# Designing an antibody Fv against ribosomal protein S20

The target was the 30S ribosomal protein S20 from Rubrivirga, possibly a single domain of it. S20 is an RNA-binding component of the small subunit of the bacterial ribosome.

Target sequence: MPQHKSAAKRVRQDAKRRLRNRYQKVRLRTLVKEIQSETDPADAQAKLNAAKAQIDRLAGRRVVHPNTAARVKSQLERHVQTLG

The site was a helical surface rich in arginine and lysine, interspersed with nonpolar and other polar side chains. The binder was an antibody Fv of 240 residues.

Starting design: VH: QVQLQESGPGLVKPSETLSLTCTVSGGSISSLGHLWGWIRQPPGKGLEWIGSIFSSGDTTYNPSLKSRVTISVDTSKNQFSLKMNSMTAADTAVYYCARDGFGLLDSDSGSTFPPFAYWGQGTLVTVSS VL: QSALTQPPSVSGAPGQRVAISCTGSSANIGDSDDVHWYQQLPRTAPKLLIYGNSKRPSGVPDRFSGSQSGTSASLVITGLQPEDEADYFCQSVDIITESIVFGTGTKVTVL

Structure prediction before any mutation:
Amino acid sequence: MPQHKSAAKRVRQDAKRRLRNRYQKVRLRTLVKEIQSETDPADAQAKLNAAKAQIDRLAGRRVVHPNTAARVKSQLERHVQTLG
Amino acid sequence: QVQLQESGPGLVKPSETLSLTCTVSGGSISSLGHLWGWIRQPPGKGLEWIGSIFSSGDTTYNPSLKSRVTISVDTSKNQFSLKMNSMTAADTAVYYCARDGFGLLDSDSGSTFPPFAYWGQGTLVTVSS
Amino acid sequence: QSALTQPPSVSGAPGQRVAISCTGSSANIGDSDDVHWYQQLPRTAPKLLIYGNSKRPSGVPDRFSGSQSGTSASLVITGLQPEDEADYFCQSVDIITESIVFGTGTKVTVL
Repeated sequence: MPQHKSAAKRVRQDAKRRLRNRYQKVRLRTLVKEIQSETDPADAQAKLNAAKAQIDRLAGRRVVHPNTAARVKSQLERHVQTLG
Repeated sequence: QVQLQESGPGLVKPSETLSLTCTVSGGSISSLGHLWGWIRQPPGKGLEWIGSIFSSGDTTYNPSLKSRVTISVDTSKNQFSLKMNSMTAADTAVYYCARDGFGLLDSDSGSTFPPFAYWGQGTLVTVSS
Repeated sequence: QSALTQPPSVSGAPGQRVAISCTGSSANIGDSDDVHWYQQLPRTAPKLLIYGNSKRPSGVPDRFSGSQSGTSASLVITGLQPEDEADYFCQSVDIITESIVFGTGTKVTVL
């Protein structure tokens, strides 16, 4: 039980941040899986373009490290290139 | 124009399992990382969130219902489903499926948890005692 | 499940202003930046009315407005019209239980 309102506020803010980050990381995994399972090159490219915007948003909010965001985008770009 | 439609039995006997399916059209269940939810409303009463699922299979449940609820997704059929065990008269309600507004209602708004932006018509499930 | 507290009913004549309160706790509205409001016309599904405390999705008239302060949120309808007669629900996320929580609902009656 927090003894001071500032300490209680920090606990709740940390819980909020962790819950938000959990949801955003699940959304990232979902986007990655969808692109990796797509076999049509045009559809895969369209999905990749939309996903890059979301990945950049996550990096800007520091949900994922910018280096992780860059690596994931690069991996997805290589994957889509293999489709043709 | 994503559209959602619930289907399943309208009548369930006490102690039996409810099984409902939400069919998604006008969009893919596995696009853009949307959250898909089940919400119910007893006649004349308020809304109660049952649980939600991402197309990846990751789920969250209302803690008061978690022990008897399973939500699943079938991306090949563009559907997600609700199973609720041990039904009682208290479970009589209109059951809704819904999708969140992620990507459209949260990208520039600062919203951390997007709302349920798209809802099915709802289906009444009666548990006769 | 804990619900957010709303008055059971409010009423007003056409053209008047009504306000609907939504009271929660520090674990939901108090720390949430995501209070949403839904309108439910008789025998229909809920429809998103306000999101992110105060934003209106496309198609919602500007006579609907929302705000949040402390552990409470408010929906205001100005220029009340007969078609506004409906149930209104607030919604937040409880970060401790990791649950989506709806308010108890408010019936708006147009006199």

Each chain is numbered sequentially from its own first residue. Binder residues are marked heavy or light, and all others belong to the target. All structures and binding effects described here came from a predictive model, and none was measured in a laboratory.

1. With asparagine in place of heavy Gly33, in CDR-H1, computed binding went down sharply. The glycine had hydrogen-bonded to Arg27 through its backbone, whereas the variant could not be placed reliably on the target. A backbone lying so close to the helix may have left too little room for asparagine. The starting design was retained.

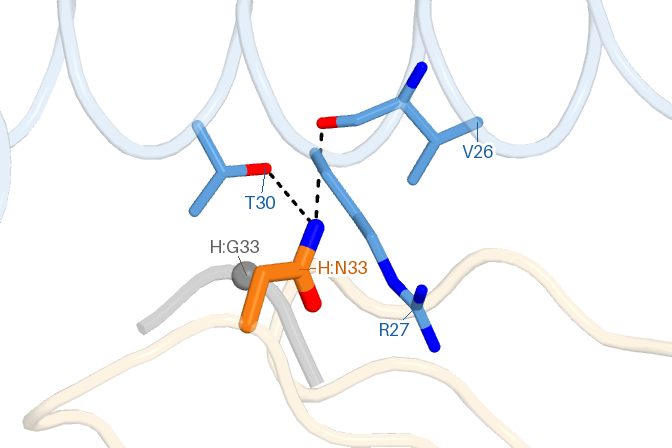
Asparagine in place of heavy Gly33 is shown with target Val26, Arg27 and Thr30, with the old side chain gray, the new one orange and target residues blue, as in all close-ups. These views use one predicted model apiece and draw its polar contacts as dashes; the text counts only contacts that most of the models share.

2. Leucine in place of light Ile29 and lysine in place of light Glu98 made the modelled interaction stronger, and this became the best design so far. Light Leu29, in CDR-L1, only grazed Arg12. In CDR-L3, light Lys98 kept the contact with Leu19 but replaced a salt bridge to Arg22 with a close approach of like charges, so these local contacts did not explain the gain. Elsewhere, light Asp31 lost its bonds to Arg12 and Gln13, while heavy Ser30 and heavy Gly33 gained backbone hydrogen bonds to Lys47 and Glu34, respectively. Neither edit was tested alone.

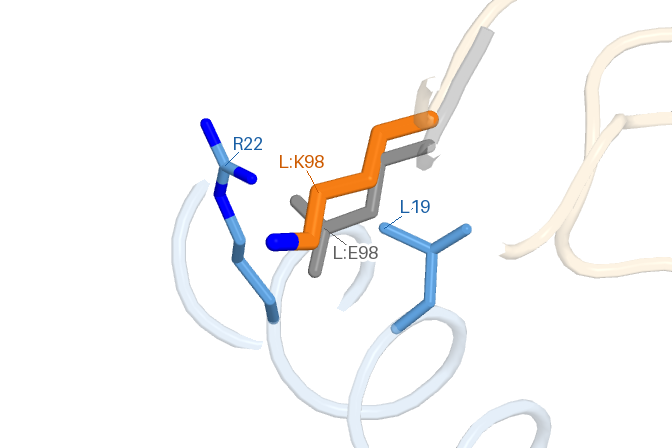
Lysine in place of light Glu98 is shown with target Leu19 and Arg22.

3. Proline in place of light Asp94, in CDR-L3, sent computed binding far down. The aspartate had only brushed Leu19, yet the variant had no dependable bound arrangement. Proline restricts the backbone and lacks an amide hydrogen, so it may have disturbed the loop's shape. The edit was dropped.

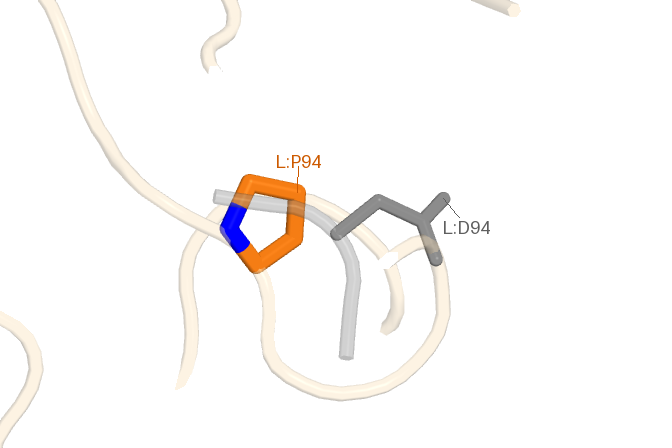
Proline in place of light Asp94 is shown, with no target residue near enough to draw.

4. Alanine in place of heavy Leu35, in CDR-H1, weakened the modelled interaction and was not kept. Leucine had lightly touched Tyr23 and Arg27, and alanine reached only Tyr23. Although heavy Asp100 and heavy Pro114 gained contacts with Tyr23, the smaller side chain probably filled the space beside that ring less well.

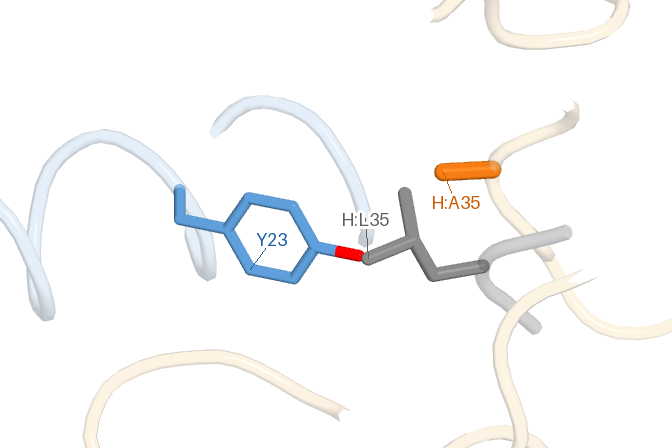
Alanine in place of heavy Leu35 is shown with target Tyr23.

5. With arginine in place of heavy Phe102 and proline in place of light Lys98, computed binding fell steeply, and both were discarded. The phenylalanine, in CDR-H3, had rested against Arg27 and Gln54. Arginine lost Gln54 and brought a positive charge up to Arg27, while light Pro98 still met Leu19. Repulsion was a plausible cause, but the proline could also have contributed.

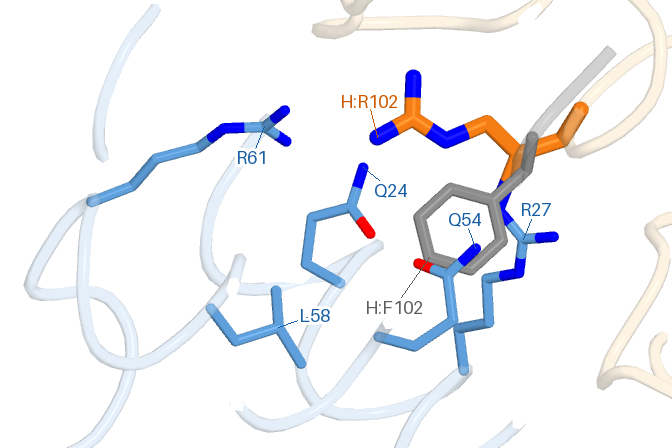
Arginine in place of heavy Phe102 is shown with target Gln24, Arg27, Gln54, Leu58 and Arg61.

6. Threonine in place of heavy Asp58 and tyrosine in place of heavy Phe102 lowered computed binding. In CDR-H2, threonine stayed against Val26 but could not keep the salt bridge to Arg29. Tyrosine preserved the ring's contacts with Arg27 and Gln54, and light Asp33 lost a salt bridge to Arg12. The missing charge pairs offered a likely explanation, though the added hydroxyl could not be excluded. Neither edit was carried forward.

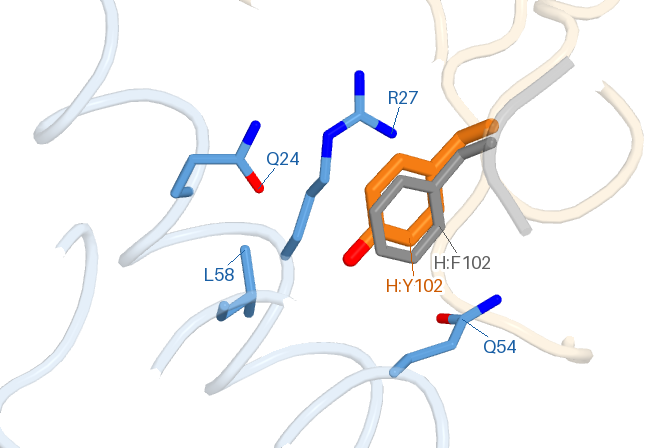
Tyrosine in place of heavy Phe102 is shown with target Gln24, Arg27, Gln54 and Leu58.

7. Glutamate in place of heavy Phe113 and tryptophan in place of light Asp33 left the modelled interaction much weaker. The CDR-H3 phenylalanine had lain across Leu19, Arg20 and Tyr23, where glutamate found no lasting contact. In CDR-L1, tryptophan leaned on Lys16 but gave up the aspartate's salt bridges to Arg12 and Lys16. The binder shifted, and heavy Asp100 lost its salt bridge to Arg27. This pair, which removed both nonpolar cover and a complementary charge, was set aside.

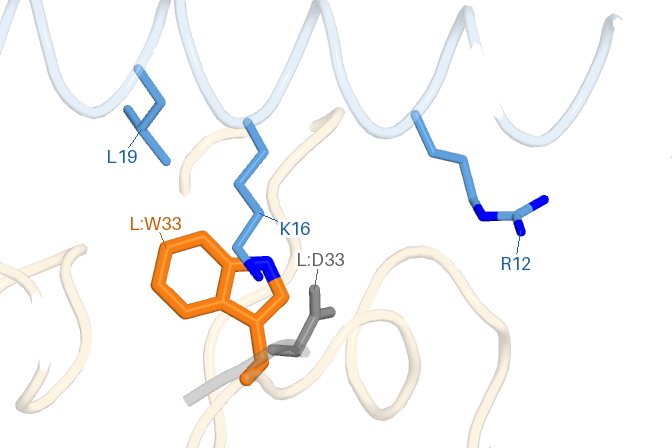
Tryptophan in place of light Asp33 is shown with target Arg12, Lys16 and Leu19.

8. Alanine in place of heavy Gly33 and lysine in place of heavy Phe54 caused a large drop in computed binding. The glycine backbone had bonded to Arg27 and Glu34, and the CDR-H2 phenylalanine had covered Val26, Arg27 and Thr30. The variant had no trustworthy placement and was abandoned. Lysine seemed ill suited to a partly nonpolar patch beside an arginine, but this trial alone could not separate the edits.

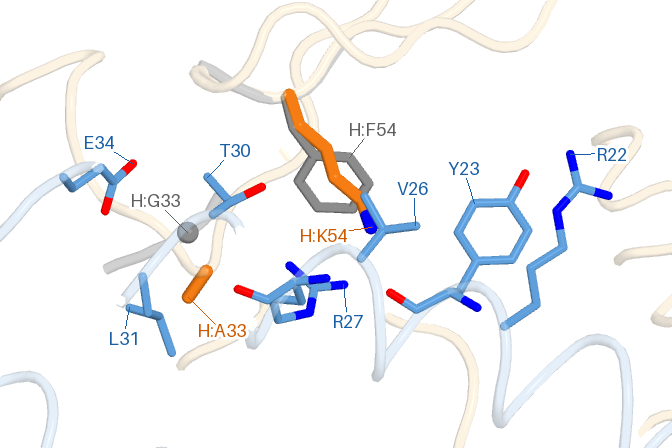
Alanine in place of heavy Gly33 and lysine in place of heavy Phe54 are overlaid on the earlier design's pose, with target Arg22, Tyr23, Val26, Arg27, Thr30, Leu31 and Glu34.

9. When leucine stood in place of heavy Phe102, computed binding went down. Leucine still lay against Arg27 but no longer against Gln54. This single edit suggested that nonpolar character was not enough here, and that a broad, flat ring spanned the two residues better. Phenylalanine stayed.

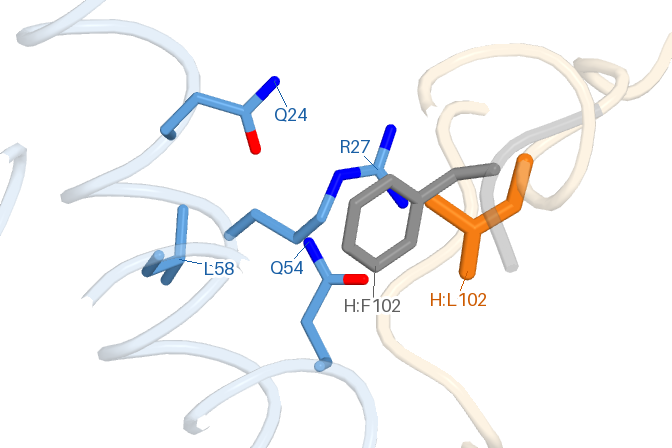
Leucine in place of heavy Phe102 is shown with target Gln24, Arg27, Gln54 and Leu58.

10. Tyrosine in place of heavy Phe54 and serine in place of heavy Asp100 made the modelled interaction far weaker, and neither was kept. Both original residues had engaged Arg27, the ring by lying against it and the CDR-H3 aspartate through a salt bridge. The model could not settle on a bound position for the variant. The lost charge, a crowding hydroxyl on the ring, or both might have been responsible.

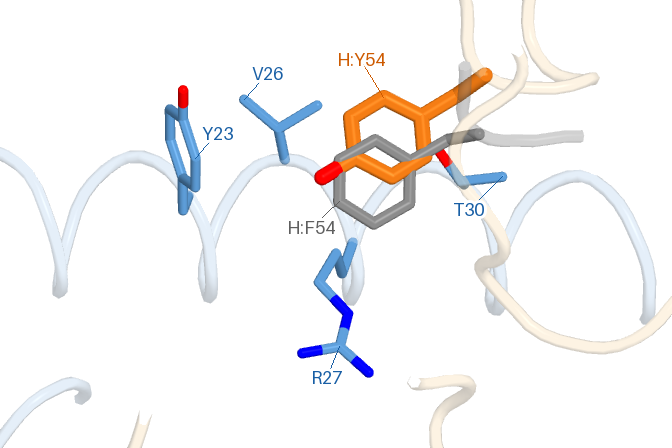
Tyrosine in place of heavy Phe54 is shown with target Tyr23, Val26, Arg27 and Thr30.

11. With alanine in place of heavy Gly33 as the only edit, computed binding went up, making this the best design so far. The backbone hydrogen bonds to Arg27 and Glu34 survived, and the residue now nestled against Arg27, Thr30 and Leu31. A methyl group apparently filled a small hollow that could not accommodate asparagine. The result also pointed to heavy Lys54 as the likely source of the loss in trial 8.

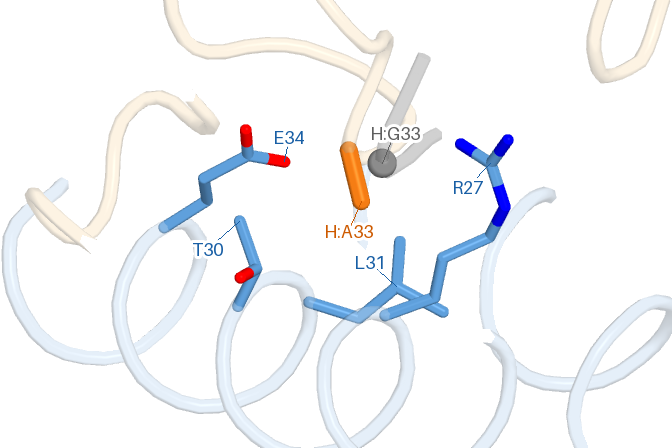
Alanine in place of heavy Gly33 is shown with target Arg27, Thr30, Leu31 and Glu34.

12. Alanine in place of heavy Ser31 and aspartate in place of heavy Pro114 strengthened the modelled interaction, and the pair joined the best design so far. In CDR-H1, alanine skimmed Glu34 and Lys47 just as serine had. In CDR-H3, aspartate turned a marginal contact with Arg27 into a salt bridge. Heavy Ser30 gained a further hydrogen bond to Lys47 and heavy Leu32 settled against Leu31 and Gln54, although heavy Phe113 left Leu19. The new charge pair was an attractive explanation, but the edits were not separated.

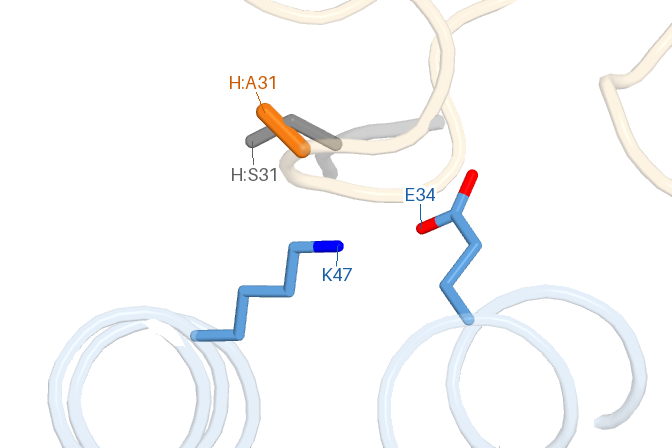
Alanine in place of heavy Ser31 is shown with target Glu34 and Lys47.

13. Leucine in place of both heavy Ala33 and heavy Gly110 drove computed binding far down, and both edits were rejected. Heavy Leu33 reached Gln54 but lost Thr30 and the backbone bond to Glu34, while heavy Ser30 came away from Glu34 and Lys47. Heavy Leu110, in CDR-H3, only grazed Arg20. The pattern fitted a hollow at heavy position 33 too small for leucine, though replacing a flexible glycine may also have mattered.

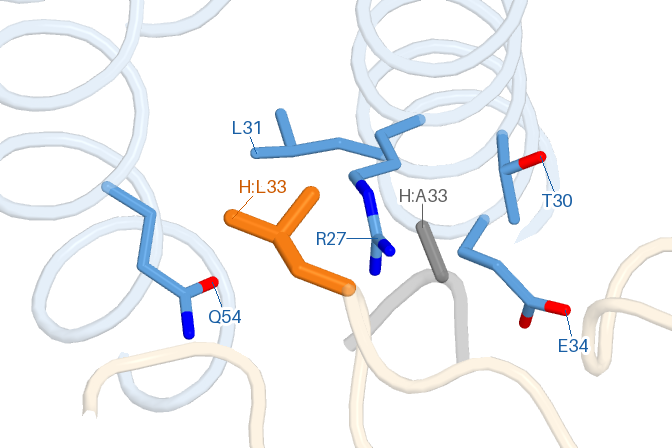
Leucine in place of heavy Ala33 is shown with target Arg27, Thr30, Leu31, Glu34 and Gln54.

14. With tyrosine in place of heavy Leu35 and glycine in place of heavy Ser107, the modelled interaction became much weaker. Tyrosine met Tyr23 as leucine had, but heavy Leu32 lost its hold on Leu31 and Glu34. In CDR-H3, glycine did not maintain the serine's backbone hydrogen bond to Arg61. The larger ring may have displaced CDR-H1, or the glycine may have loosened CDR-H3. Neither was retained.

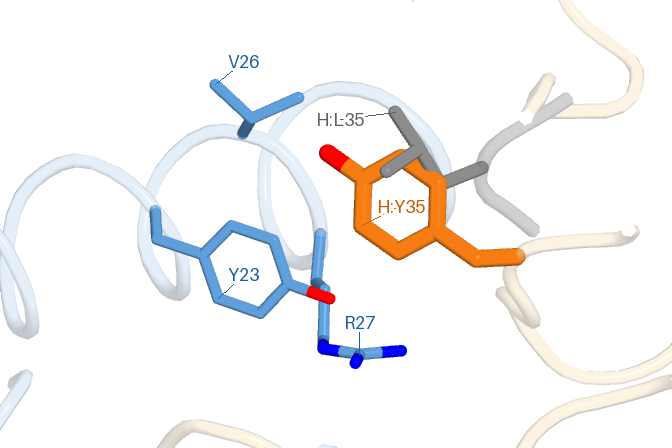
Tyrosine in place of heavy Leu35 is shown with target Tyr23, Val26 and Arg27.

15. Asparagine in place of heavy Ser111 and lysine in place of light Ser26 lowered computed binding greatly and were discarded. Heavy position 111, in CDR-H3, remained peripheral. In CDR-L1, a backbone hydrogen bond to Arg12 gave way to a lysine pressed against that like-charged residue. Heavy Ser30 and heavy Leu32 also lost their hydrogen bonds to Lys47 and Glu34, so the disturbance extended well beyond any local repulsion.

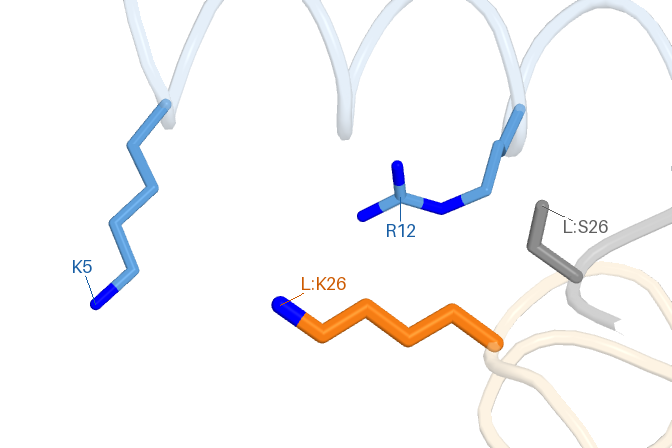
Lysine in place of light Ser26 is shown with target Lys5 and Arg12.

16. Serine in place of heavy Asp114 and arginine in place of light Gly30 left computed binding about the same, so the best design so far stood. Serine gave up the salt bridge to Arg27. The arginine, in CDR-L1, lay against Arg12 despite their like charges, and light Ser26 and light Asp33 lost their bonds to that residue. Added contact surface may have offset these losses, or the heavy Asp114 bridge mattered less than trial 12 suggested.

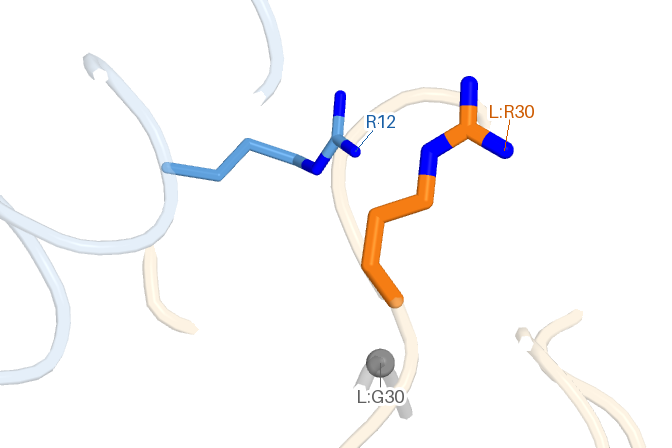
Arginine in place of light Gly30 is shown with target Arg12.

17. Arginine in place of heavy Thr112 and tyrosine in place of light Asp94 weakened the modelled interaction considerably, and neither was kept. The CDR-H3 threonine had brushed Lys16, Arg20, Tyr23 and Gln24, whereas arginine lay against Arg20. Light Tyr94 made no stable contact, and heavy Phe113 moved from Tyr23 to Leu19 and Arg20. Both edits added bulk, which may have rearranged the loops. As in trial 3, replacing light Asp94 accompanied a large loss, hinting at a structural role.

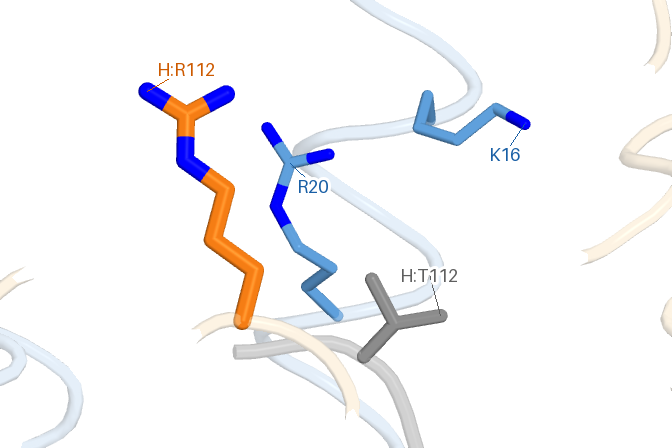
Arginine in place of heavy Thr112 is shown with target Lys16 and Arg20.

The best design overall came from trial 12. It carried heavy Ala31, Ala33 and Asp114 together with light Leu29 and Lys98. Its predicted binding was far stronger than that of the start, and its interface was modelled with confidence.

Final design: VH: QVQLQESGPGLVKPSETLSLTCTVSGGSISALAHLWGWIRQPPGKGLEWIGSIFSSGDTTYNPSLKSRVTISVDTSKNQFSLKMNSMTAADTAVYYCARDGFGLLDSDSGSTFDPFAYWGQGTLVTVSS VL: QSALTQPPSVSGAPGQRVAISCTGSSANLGDSDDVHWYQQLPRTAPKLLIYGNSKRPSGVPDRFSGSQSGTSASLVITGLQPEDEADYFCQSVDIITKSIVFGTGTKVTVL

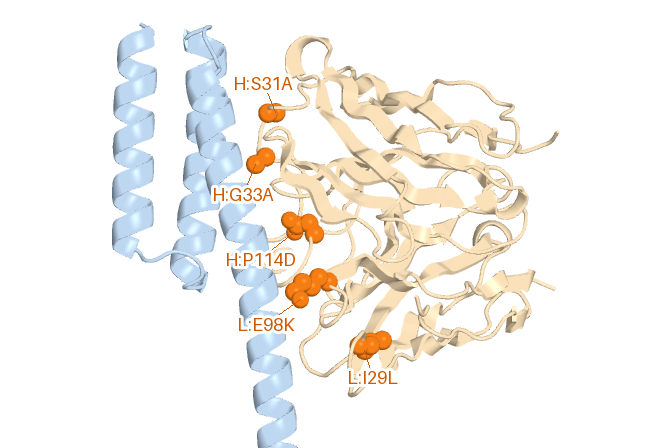
The whole final complex is shown with the target pale blue, the binder pale orange and the side chains that differ from the start as orange spheres.

The predictions favored an interface centered on the target's Arg27, with phenylalanines at heavy 54 and 102 lying against it and heavy Asp100 pairing with its charge. Heavy Asp114 added another salt bridge, of less certain value. Alanine was the best fit tried at heavy 33, where it preserved backbone bonds to Arg27 and Glu34, while heavy Ser30 and Leu32 extended the contact toward Lys47 and Leu31. Around Tyr23, the preferred side chains were a medium-sized leucine at heavy 35 and a phenylalanine at heavy 113. Acidic residues at heavy 58 and light 33 complemented Arg29, Arg12 and Lys16, although their support came from paired edits.

The predictions argued against anything larger than alanine at heavy 33, against losing the central aromatic rings, and against replacing light Asp94. Designs with a new positive charge beside Arg27 fared badly. Near the edges, light Lys98 and light Arg30 were tolerated in their combinations, so like charges there needed judging case by case.